# Reading an antibody interface with a bacterial NIPSNAP protein

The starting design is an antibody Fv that lies across strands and helices of its target, a bacterial NIPSNAP domain-containing protein.

Target: MKEVICVKVKLKPNSLERVRAWACEINARRPEALETLARESVWIESVFLDANPLGDYLIYYMRADSLDRATTAALESTAAIDAFHKSFKRETWSEVQKLELLVDLQRTSE

Starting design: VH: QITLKESGPTLVKPTQTLTLTCTFSGFSLDNPDMWDSWIRQPPGKALEWLALIYPNGDVVNNPSLKSRLTVTKDTSKNQVVLTMTNMDPVDTATYYCARQKSFLPLQYWGQGTLVTVSS VL: DIQMTQSPSSLSTSVGDRVTITCRASQGINKSLAWYQQKPGKAPKLLIYEASKLQSGVASRFSGSGSGTDFTFTISSLQPEDVATYFCQQSFSTPYTFGQGTKLEIK

Predicted complex (target, then binder):
């Protein structure tokens, strides 16, 4: 059974260059990123940038076997890419707000 | 593994400023996946969340307390500090610090410290 | 602010009975609801997180259900050591808010 969360992350002022550089690095290191998802039992992770006049935000969507296991694995990881990701969050993330799930549809394969 | 302990005065006079310290062991205060809160509970009443401090030092205060709160952290001492101004007898409560794994609920609690506000 | 309305405020029942406590959120909170047990003079103890998940080391007679706005906490067979105050907490958005509590006693 899969769990879902979506959060809206307020970015610190003047973070957009860091966000885009971070995204470029994660995409370039895709095999390592996928290995992290496997350790976390995360199936889908999608991150959207919402840049607008009132502030910049990330929309962070995740589906995992267990959110508790995913957060525990992240807390315990010593992998270099995970340290890079934690540094990014420490430097650019501010307030985190959960979003209300209204509809959750998933087709089965087959 | 993760432990929290509140320390500070147990008796405060009206109008004085309360300062409480929460000392952590376990994960670093810099870890972006751990968030920390102060909560209080007046005798016989419901718990009231006071504030959350993010790993980067940003704080969200309960708006009902009209900016009486200051929360800071000192990563070198593994401490989070609550300062609450203009104490009143209605602020008499047990004060707890608590920790959560990011957006999961408050899992780790200190033992609490009773603060009595009285002349 | 999200108000959490908990019912009943107190409950007195017998060992072995099934206990049900409800919690309603003033708006949708997905499954971001926890249940705590608090004994006199002690810190709250997390029993149930994410509405229905049993915290490690917690007895299986405790359970939770619900999503959105309506949540239920159940003790399938009350034991003497379950005398405590129980309350819900939403962790969906700040300010985090708590139900007013249910004092559970044995007749």
């Amino acid at each position: 059974m899969k769990e879902v969360i979506c959060v809206k992350v307020k970015l610190k002022p003047n973070s957009l260059e860091r966000v885009r550089a971070w995204a470029c690095e994660i995409n370039a290191r895709r095999p390592e990123a996928l290995e992290t998802l496997a350790r976390e039992s995360v199936w889908i992770e999608s991150v959207f940038l919402d840049a607008n006049p009132l502030g910049d935000y990330l929309i962070y969507y995740m589906r995992a076997d267990s959110l508790d296991r995913a957060t525990t694995a992240a807390l315990e990881s010593t992998a270099a890419i995970d340290a890079f990701h934690k540094s990014f969050k420490r430097e650019t993330w501010s307030e985190v707000q959960k979003l209300e799930l209204l509809v959750d549809l998933q087709r089965t394969s087959e | 593994q993760i432990t929290l302990k509140e320390s500070g005065p147990t008796l405060v006079k009206p109008t004085q400023t309360l300062t409480l310290t929460c000392t952590f062991s376990g994960f670093s205060l810099d870890n972006p996946d751990m968030w920390d809160s102060w909560i209080r509970q007046p005798p016989g009443k419901a718990l009231e969340w006071l504030a959350l401090i993010y790993p980067n030092g940003d704080v969200v205060n309960n708006p009902s307390l009209k900016s009486r709160l200051t929360v800071t952290k000192d990563t070198s001492k593994n401490q989070v500090v609550l300062t609450m101004t203009n104490m009143d007898p209605v602020d008499t409560a047990t004060y707890y610090c608590a920790r959560q794994k990011s957006f999961l609920p408050l899992q780790y609690w200190g033992q609490g410290t009773l603060v009595t506000v009285s002349s | 602010d999200i108000q959490m309305t908990q019912s009943p405020s107190s409950l007195s029942t017998s060992v072995g009975d099934r206990v049900t406590i409800t919690c309603r959120a003033s708006q949708g909170i997905n499954k971001s609801l926890a249940w705590y047990q608090q004994k006199p003079g002690k810190a709250p103890k997390l029993l149930i997180y994410e509405a229905s998940k049993l915290q490690s080391g917690v007895a299986s007679r405790f359970s939770g259900s619900g999503s959105g706005t309506d949540f239920t906490f159940t003790i399938s067979s009350l034991q003497p050591e379950d005398v405590a105050t129980y309350f819900c907490q939403q962790s969906f958005s700040t300010p985090y808010t708590f139900g007013q509590g249910t004092k559970l006693e044995i007749k």

Antibody residues carry H: or L: for the heavy or light chain and are numbered sequentially along each; target residues have no prefix. CDR-H1 rests on helix residues L75, K86, K89 and R90, CDR-H2 follows W93 to V96, and CDR-H3 reaches I5, L67, D68 and T71. The light chain meets K98 through L101, plus E3 and D68.

All structures and outcomes here are computed predictions, with nothing measured in a lab.

## Trial 1: L:F92->L

Problem: What happens when L:F92->L removes a ring from CDR-L3?

Solution: Predicted binding is about the same, and the parent stays. Phenylalanine lies against K98, L99 and E100, whereas leucine only grazes K98, so the ring itself appears dispensable.

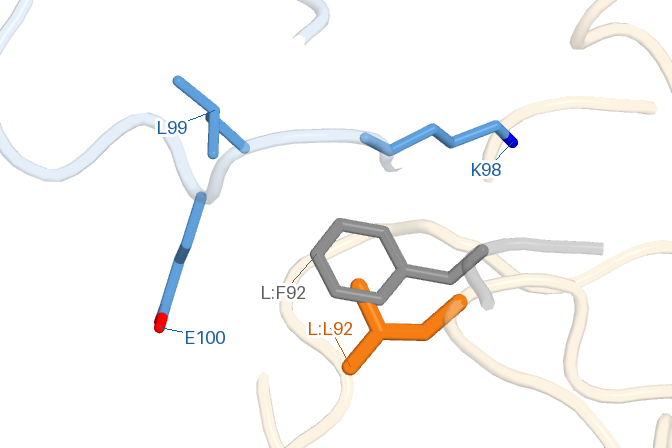
L:F92->L, with the old side chain gray, the new one orange, and target K98, L99 and E100 blue. These views use one predicted model apiece and draw its polar contacts as dashes; the text goes by what most predictions agree on, which may be fewer bonds.

## Trial 2: H:F27->M and H:D30->R

Problem: How does CDR-H1 take H:F27->M with the charge reversal H:D30->R?

Solution: Predicted affinity hardly moves, so neither is kept. H:M27 loses a faint contact with L75. Position H:30 hydrogen-bonds to R90 through its backbone before and after, which may explain its indifference to charge.

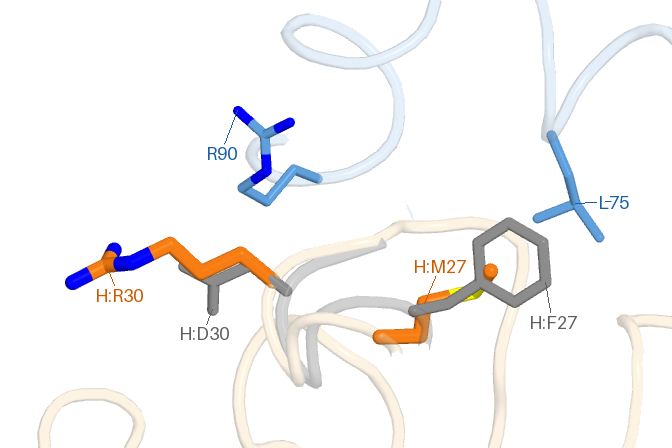
H:F27->M and H:D30->R with target L75 and R90.

## Trial 3: L:N30->L and L:F92->P

Problem: What follows from L:N30->L in CDR-L1 and L:F92->P in CDR-L3?

Solution: Predicted binding is weaker, and the parent stands. Leucine cannot replace asparagine's hydrogen bonds to the backbone of L99 and L101, while proline touches only K98. Either loss could be responsible.

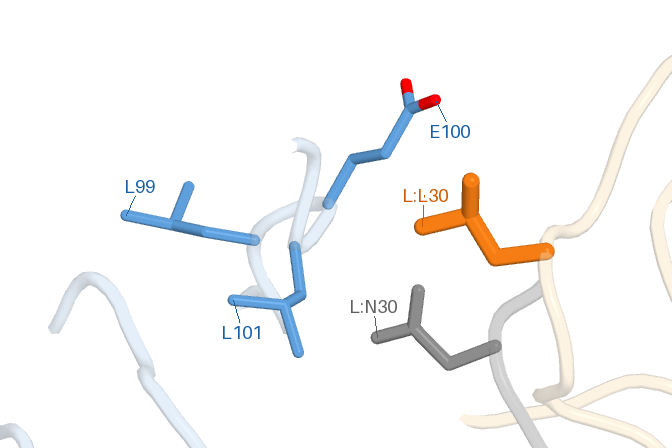
L:N30->L with target L99, E100 and L101.

## Trial 4: L:S91->D

Problem: What does a negative charge in CDR-L3, L:S91->D, do?

Solution: Predicted affinity increases, and this variant becomes the parent. Aspartate keeps serine's backbone hydrogen bond to K98 and adds a salt bridge to that strand lysine. The charge pairing probably contributes, though nearby H:F103 also shifts its packing.

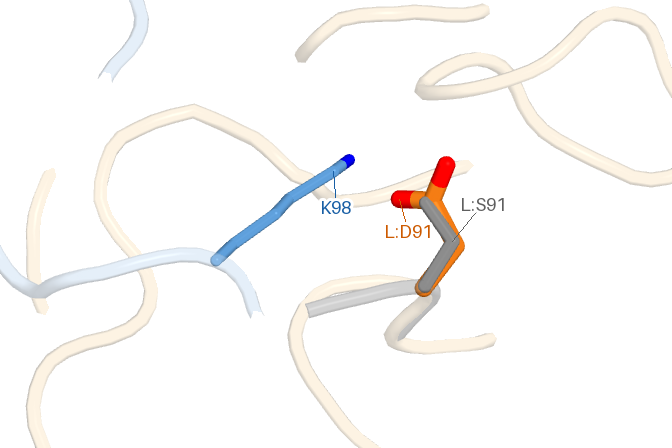
L:S91->D with target K98.

## Trial 5: H:N56->W and H:F103->L

Problem: Suppose CDR-H2 gains an aromatic through H:N56->W while CDR-H3 loses one through H:F103->L. What results?

Solution: Predicted binding is much stronger, and both carry forward. Tryptophan retains asparagine's hydrogen bond to the W93 backbone, adds one to the S94 backbone, and spreads over R90, W93, S94 and V96. H:L103 trades I5 and V96 for packing against L67 and K98, and H:D58 gains a salt bridge with K12. The broad ring plausibly buries more surface, but neither mutation is tested alone.

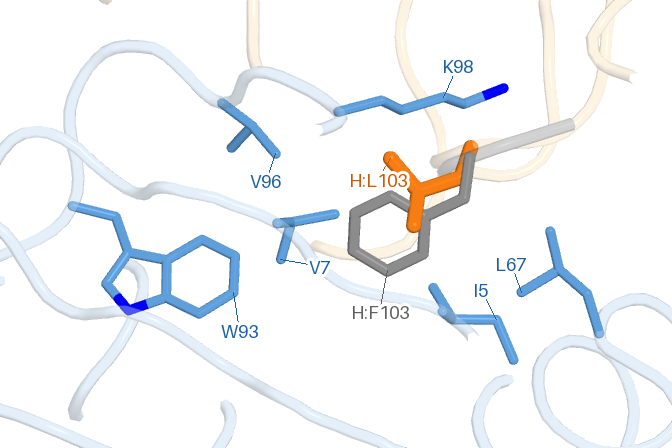
H:F103->L with target I5, V7, L67, V96 and K98.

## Trial 6: H:M34->V and L:T94->H

Problem: Where do H:M34->V in CDR-H1 and L:T94->H in CDR-L3 leave the design?

Solution: Predicted affinity stays roughly level, and the parent remains. The shorter valine nearly loses L75, while histidine turns a glancing contact with E95 into packing and a hydrogen bond. These effects may cancel, or both may be small.

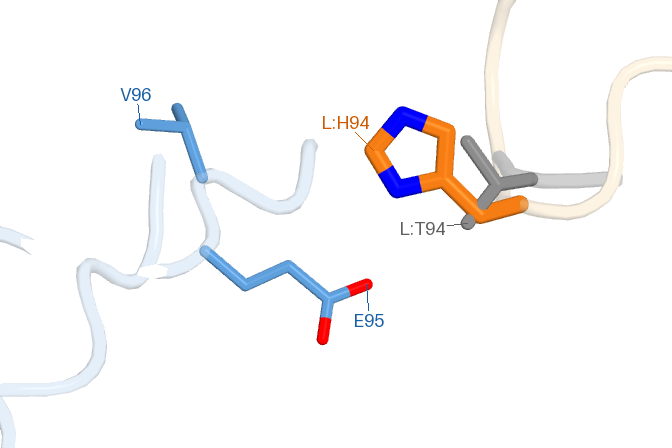
L:T94->H with target E95 and V96.

## Trial 7: H:L104->G and L:S32->D

Problem: What comes of pairing H:L104->G in CDR-H3 with L:S32->D in CDR-L1?

Solution: Predicted binding is similar, and neither is retained. Glycine gives up leucine's contacts with helix residues L67, D68 and T71. Aspartate replaces serine's hydrogen bond to K98 with a salt bridge, possibly compensating.

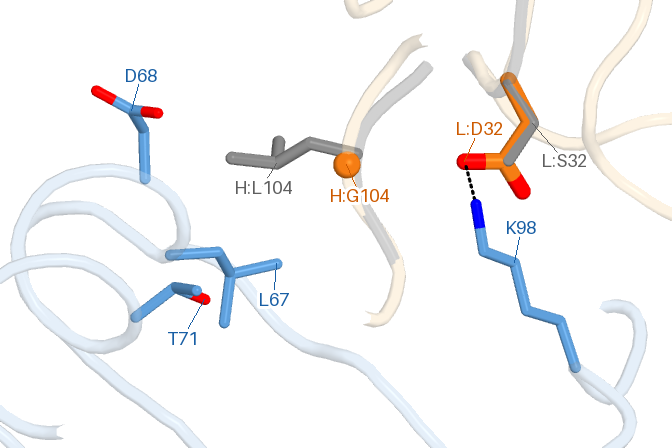
H:L104->G and L:S32->D with target L67, D68, T71 and K98.

## Trial 8: H:W56->F and H:D58->L

Problem: How does a less polar CDR-H2, with H:W56->F and H:D58->L, fare?

Solution: It roughly matches the parent in predicted affinity and is set aside. Phenylalanine loses tryptophan's hydrogen bonds but still covers W93 and S94. Leucine drops the K12 salt bridge and rests against S94 and E95. Packing seems sufficient here.

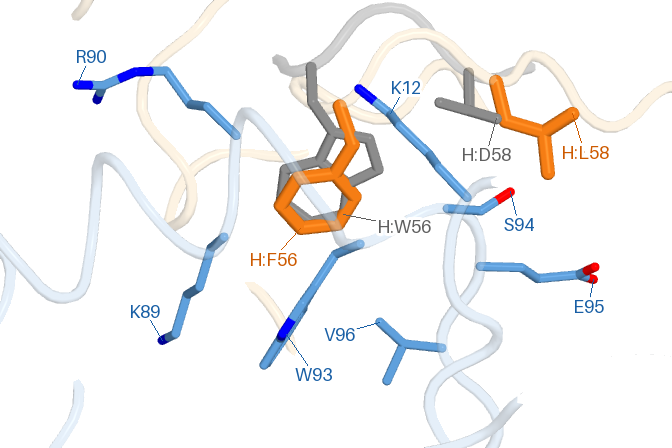
H:W56->F and H:D58->L with target K12, W93, S94 and E95.

## Trial 9: H:K101->D and L:F92->D

Problem: What if both CDR3 loops gain an acid, through H:K101->D and L:F92->D?

Solution: Predicted affinity decreases sharply, so the parent stays. Position H:101 leaves L75 for T71, and H:D33 and H:M34 lose L75 too. L:D92 has no lasting target contact. Uncovering hydrophobic L75 and placing an acid near E100 could each be costly; the pair cannot tell us which matters more.

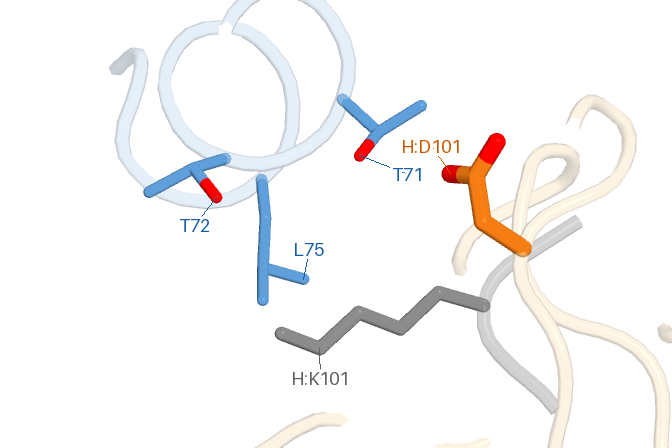
H:K101->D with target T71, T72 and L75.

## Trial 10: H:L103->P and L:D91->N

Problem: How do the same loops respond to H:L103->P and L:D91->N?

Solution: Weaker predicted binding leaves the parent in place. Proline touches I5 instead of packing against V7, L67 and K98, and neutral asparagine loses the K98 salt bridge. Both keep their backbone hydrogen bonds to K98, suggesting that the cost lies in side-chain contacts or loop shape.

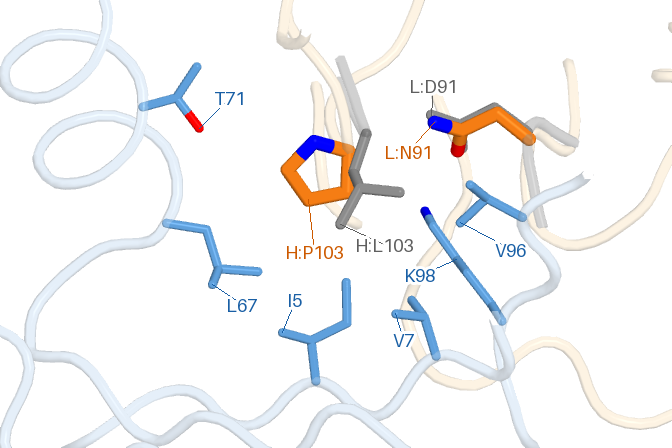
H:L103->P and L:D91->N with target I5, V7, L67 and K98.

## Trial 11: H:P55->G and H:K101->L

Problem: What is the effect of H:P55->G in CDR-H2 with H:K101->L in CDR-H3?

Solution: Predicted binding is stronger, giving a new parent. Neither residue at H:55 holds a target contact. Leucine meets L75 as lysine does, and L:K53 gains a salt bridge with D68. An uncharged neighbour may suit L75 better, or glycine may relax its loop; the contacts do not settle it.

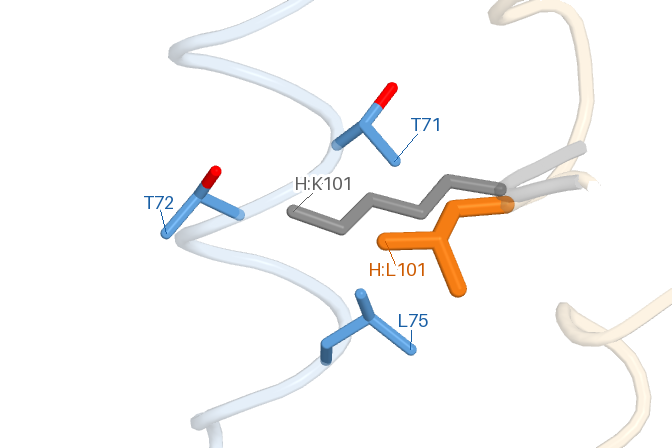
H:K101->L with target T71, T72 and L75.

## Trial 12: H:N31->D and L:D91->N

Problem: H:N31->D adds an acid to CDR-H1 as L:D91->N removes one from CDR-L3. What is the net effect?

Solution: Predicted affinity is essentially unchanged, and neither is adopted. Position H:31 goes from brushing K86 to forming a salt bridge with it, while L:N91 loses the bridge to K98. One charge pair may offset the other.

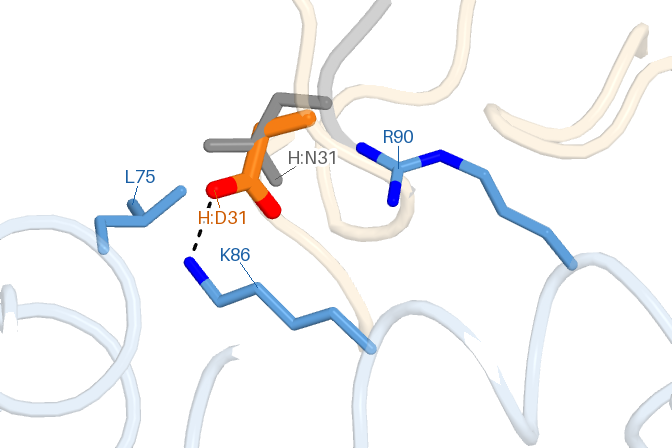
H:N31->D with target L75, K86 and R90.

## Trial 13: H:W56->F

Problem: What does H:W56->F do by itself in CDR-H2?

Solution: Predicted binding holds about steady, and tryptophan stays. Phenylalanine keeps W93, S94 and V96 but loses K89, R90 and the hydrogen bonds to the target backbone. Ring packing therefore seems to matter more than those bonds.

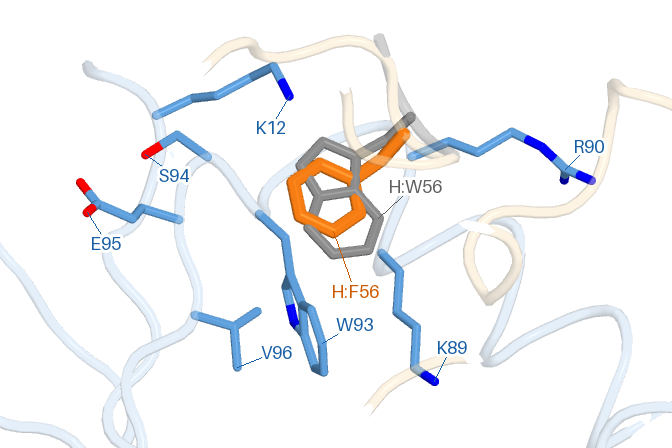
H:W56->F with target K89, R90, W93, S94 and V96.

## Trial 14: H:W56->Y and H:D58->F

Problem: How do H:W56->Y and H:D58->F compare with the parent's CDR-H2?

Solution: They give comparable predicted affinity and are not kept. Tyrosine still covers R90, W93 and S94 and bonds to the S94 backbone. H:F58 lies against S94 and E95 without aspartate's polar contacts, which again look replaceable.

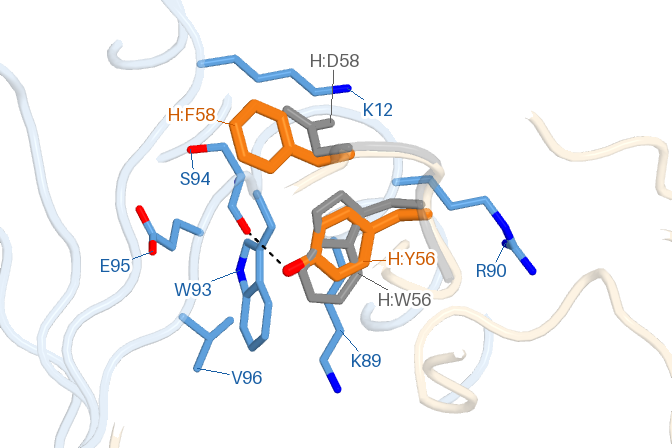
H:W56->Y and H:D58->F with target K12, R90, W93, S94 and E95.

## Trial 15: H:N31->T and L:N30->D

Problem: What happens when each CDR1 exchanges an asparagine, through H:N31->T and L:N30->D?

Solution: Little changes in predicted binding, and the parent continues. H:T31, like asparagine, only skims the target. L:D30 keeps the hydrogen bond to the L101 backbone, loses that to L99, and sits near the like-charged E100. The contacts do not explain why this is tolerated.

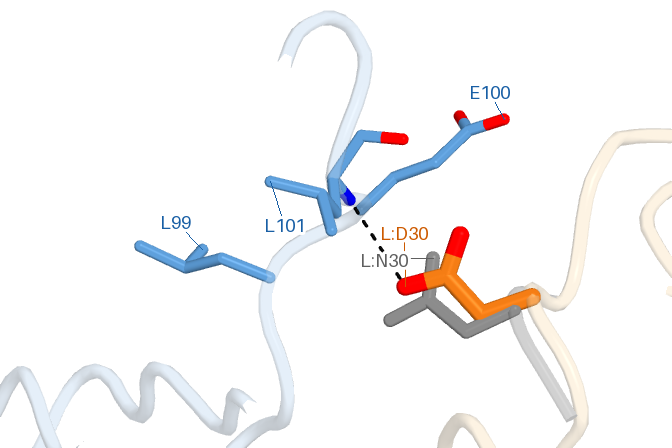
L:N30->D with target L99, E100 and L101.

## Trial 16: H:N31->D and H:L104->G

Problem: What results from combining H:N31->D in CDR-H1 with H:L104->G in CDR-H3?

Solution: Predicted affinity is about even, so the parent is kept. Aspartate again pairs with K86, and glycine again gives up L67, D68 and T71. Either the salt bridge compensates or that packing contributes little.

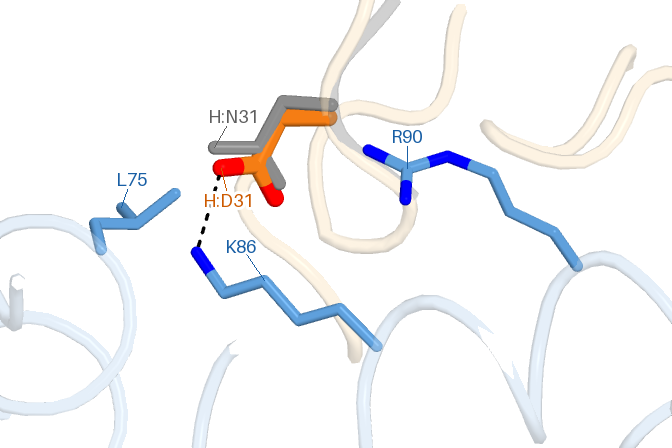
H:N31->D with target L75, K86 and R90.

## Trial 17: H:D30->E and L:F92->N

Problem: How does the design fare with H:D30->E in CDR-H1 and L:F92->N in CDR-L3?

Solution: Predicted affinity decreases, and both are dropped. H:E30 preserves the backbone hydrogen bond to R90. L:N92 loses L99 and E100 and scarcely reaches K98, while L:D91 loses its backbone bond to K98. Since leucine at L:92 tolerates similar losses in an earlier parent, polarity there is a plausible cause, though it is not isolated.

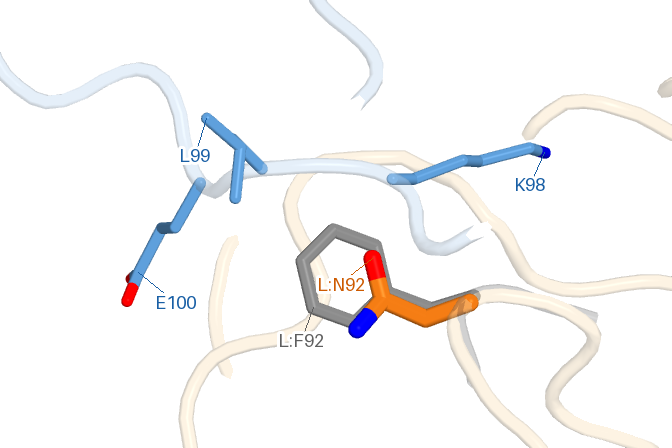
L:F92->N with target K98, L99 and E100.

## What the target wants

The best design is the trial 11 variant, carrying H:P55->G, H:N56->W, H:K101->L, H:F103->L and L:S91->D. Its interface is confidently modelled, and its predicted binding is much stronger than the starting design's.

Final design: VH: QITLKESGPTLVKPTQTLTLTCTFSGFSLDNPDMWDSWIRQPPGKALEWLALIYGWGDVVNNPSLKSRLTVTKDTSKNQVVLTMTNMDPVDTATYYCARQLSLLPLQYWGQGTLVTVSS VL: DIQMTQSPSSLSTSVGDRVTITCRASQGINKSLAWYQQKPGKAPKLLIYEASKLQSGVASRFSGSGSGTDFTFTISSLQPEDVATYFCQQDFSTPYTFGQGTKLEIK

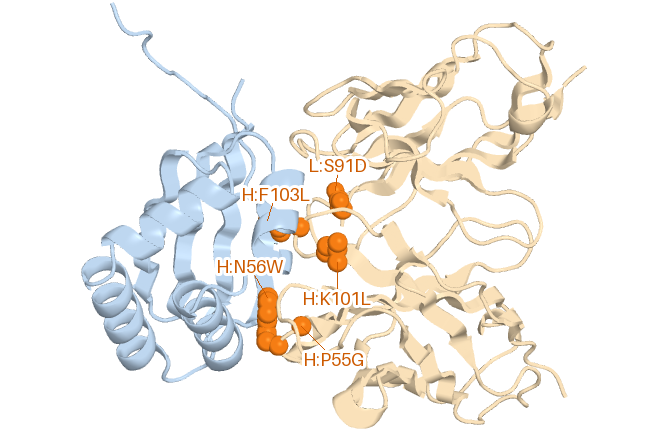
The final complex, with the target pale blue, the binder pale orange, and side chains that differ from the start as orange spheres.

The predictions favor an acid beside K98, supplied by L:D91, the only gain traced to a single mutation. They also favor an aromatic at H:56 over W93 and S94, where tryptophan, phenylalanine and tyrosine fare similarly.

On the less certain evidence of paired mutations, they favor leucine at H:103 against V7, L67 and K98, and leucine at H:101 against L75 together with glycine at H:55. Along K98 to L101, they lean toward phenylalanine or leucine at L:92 and a side chain at L:30 that can hydrogen-bond to the target backbone. Positions H:30, H:31, H:58 and H:104 appear more permissive.

The choices to avoid, each seen only within a pair with weaker predicted binding, are aspartate at H:101, proline at H:103, leucine at L:30, and proline, aspartate or asparagine at L:92.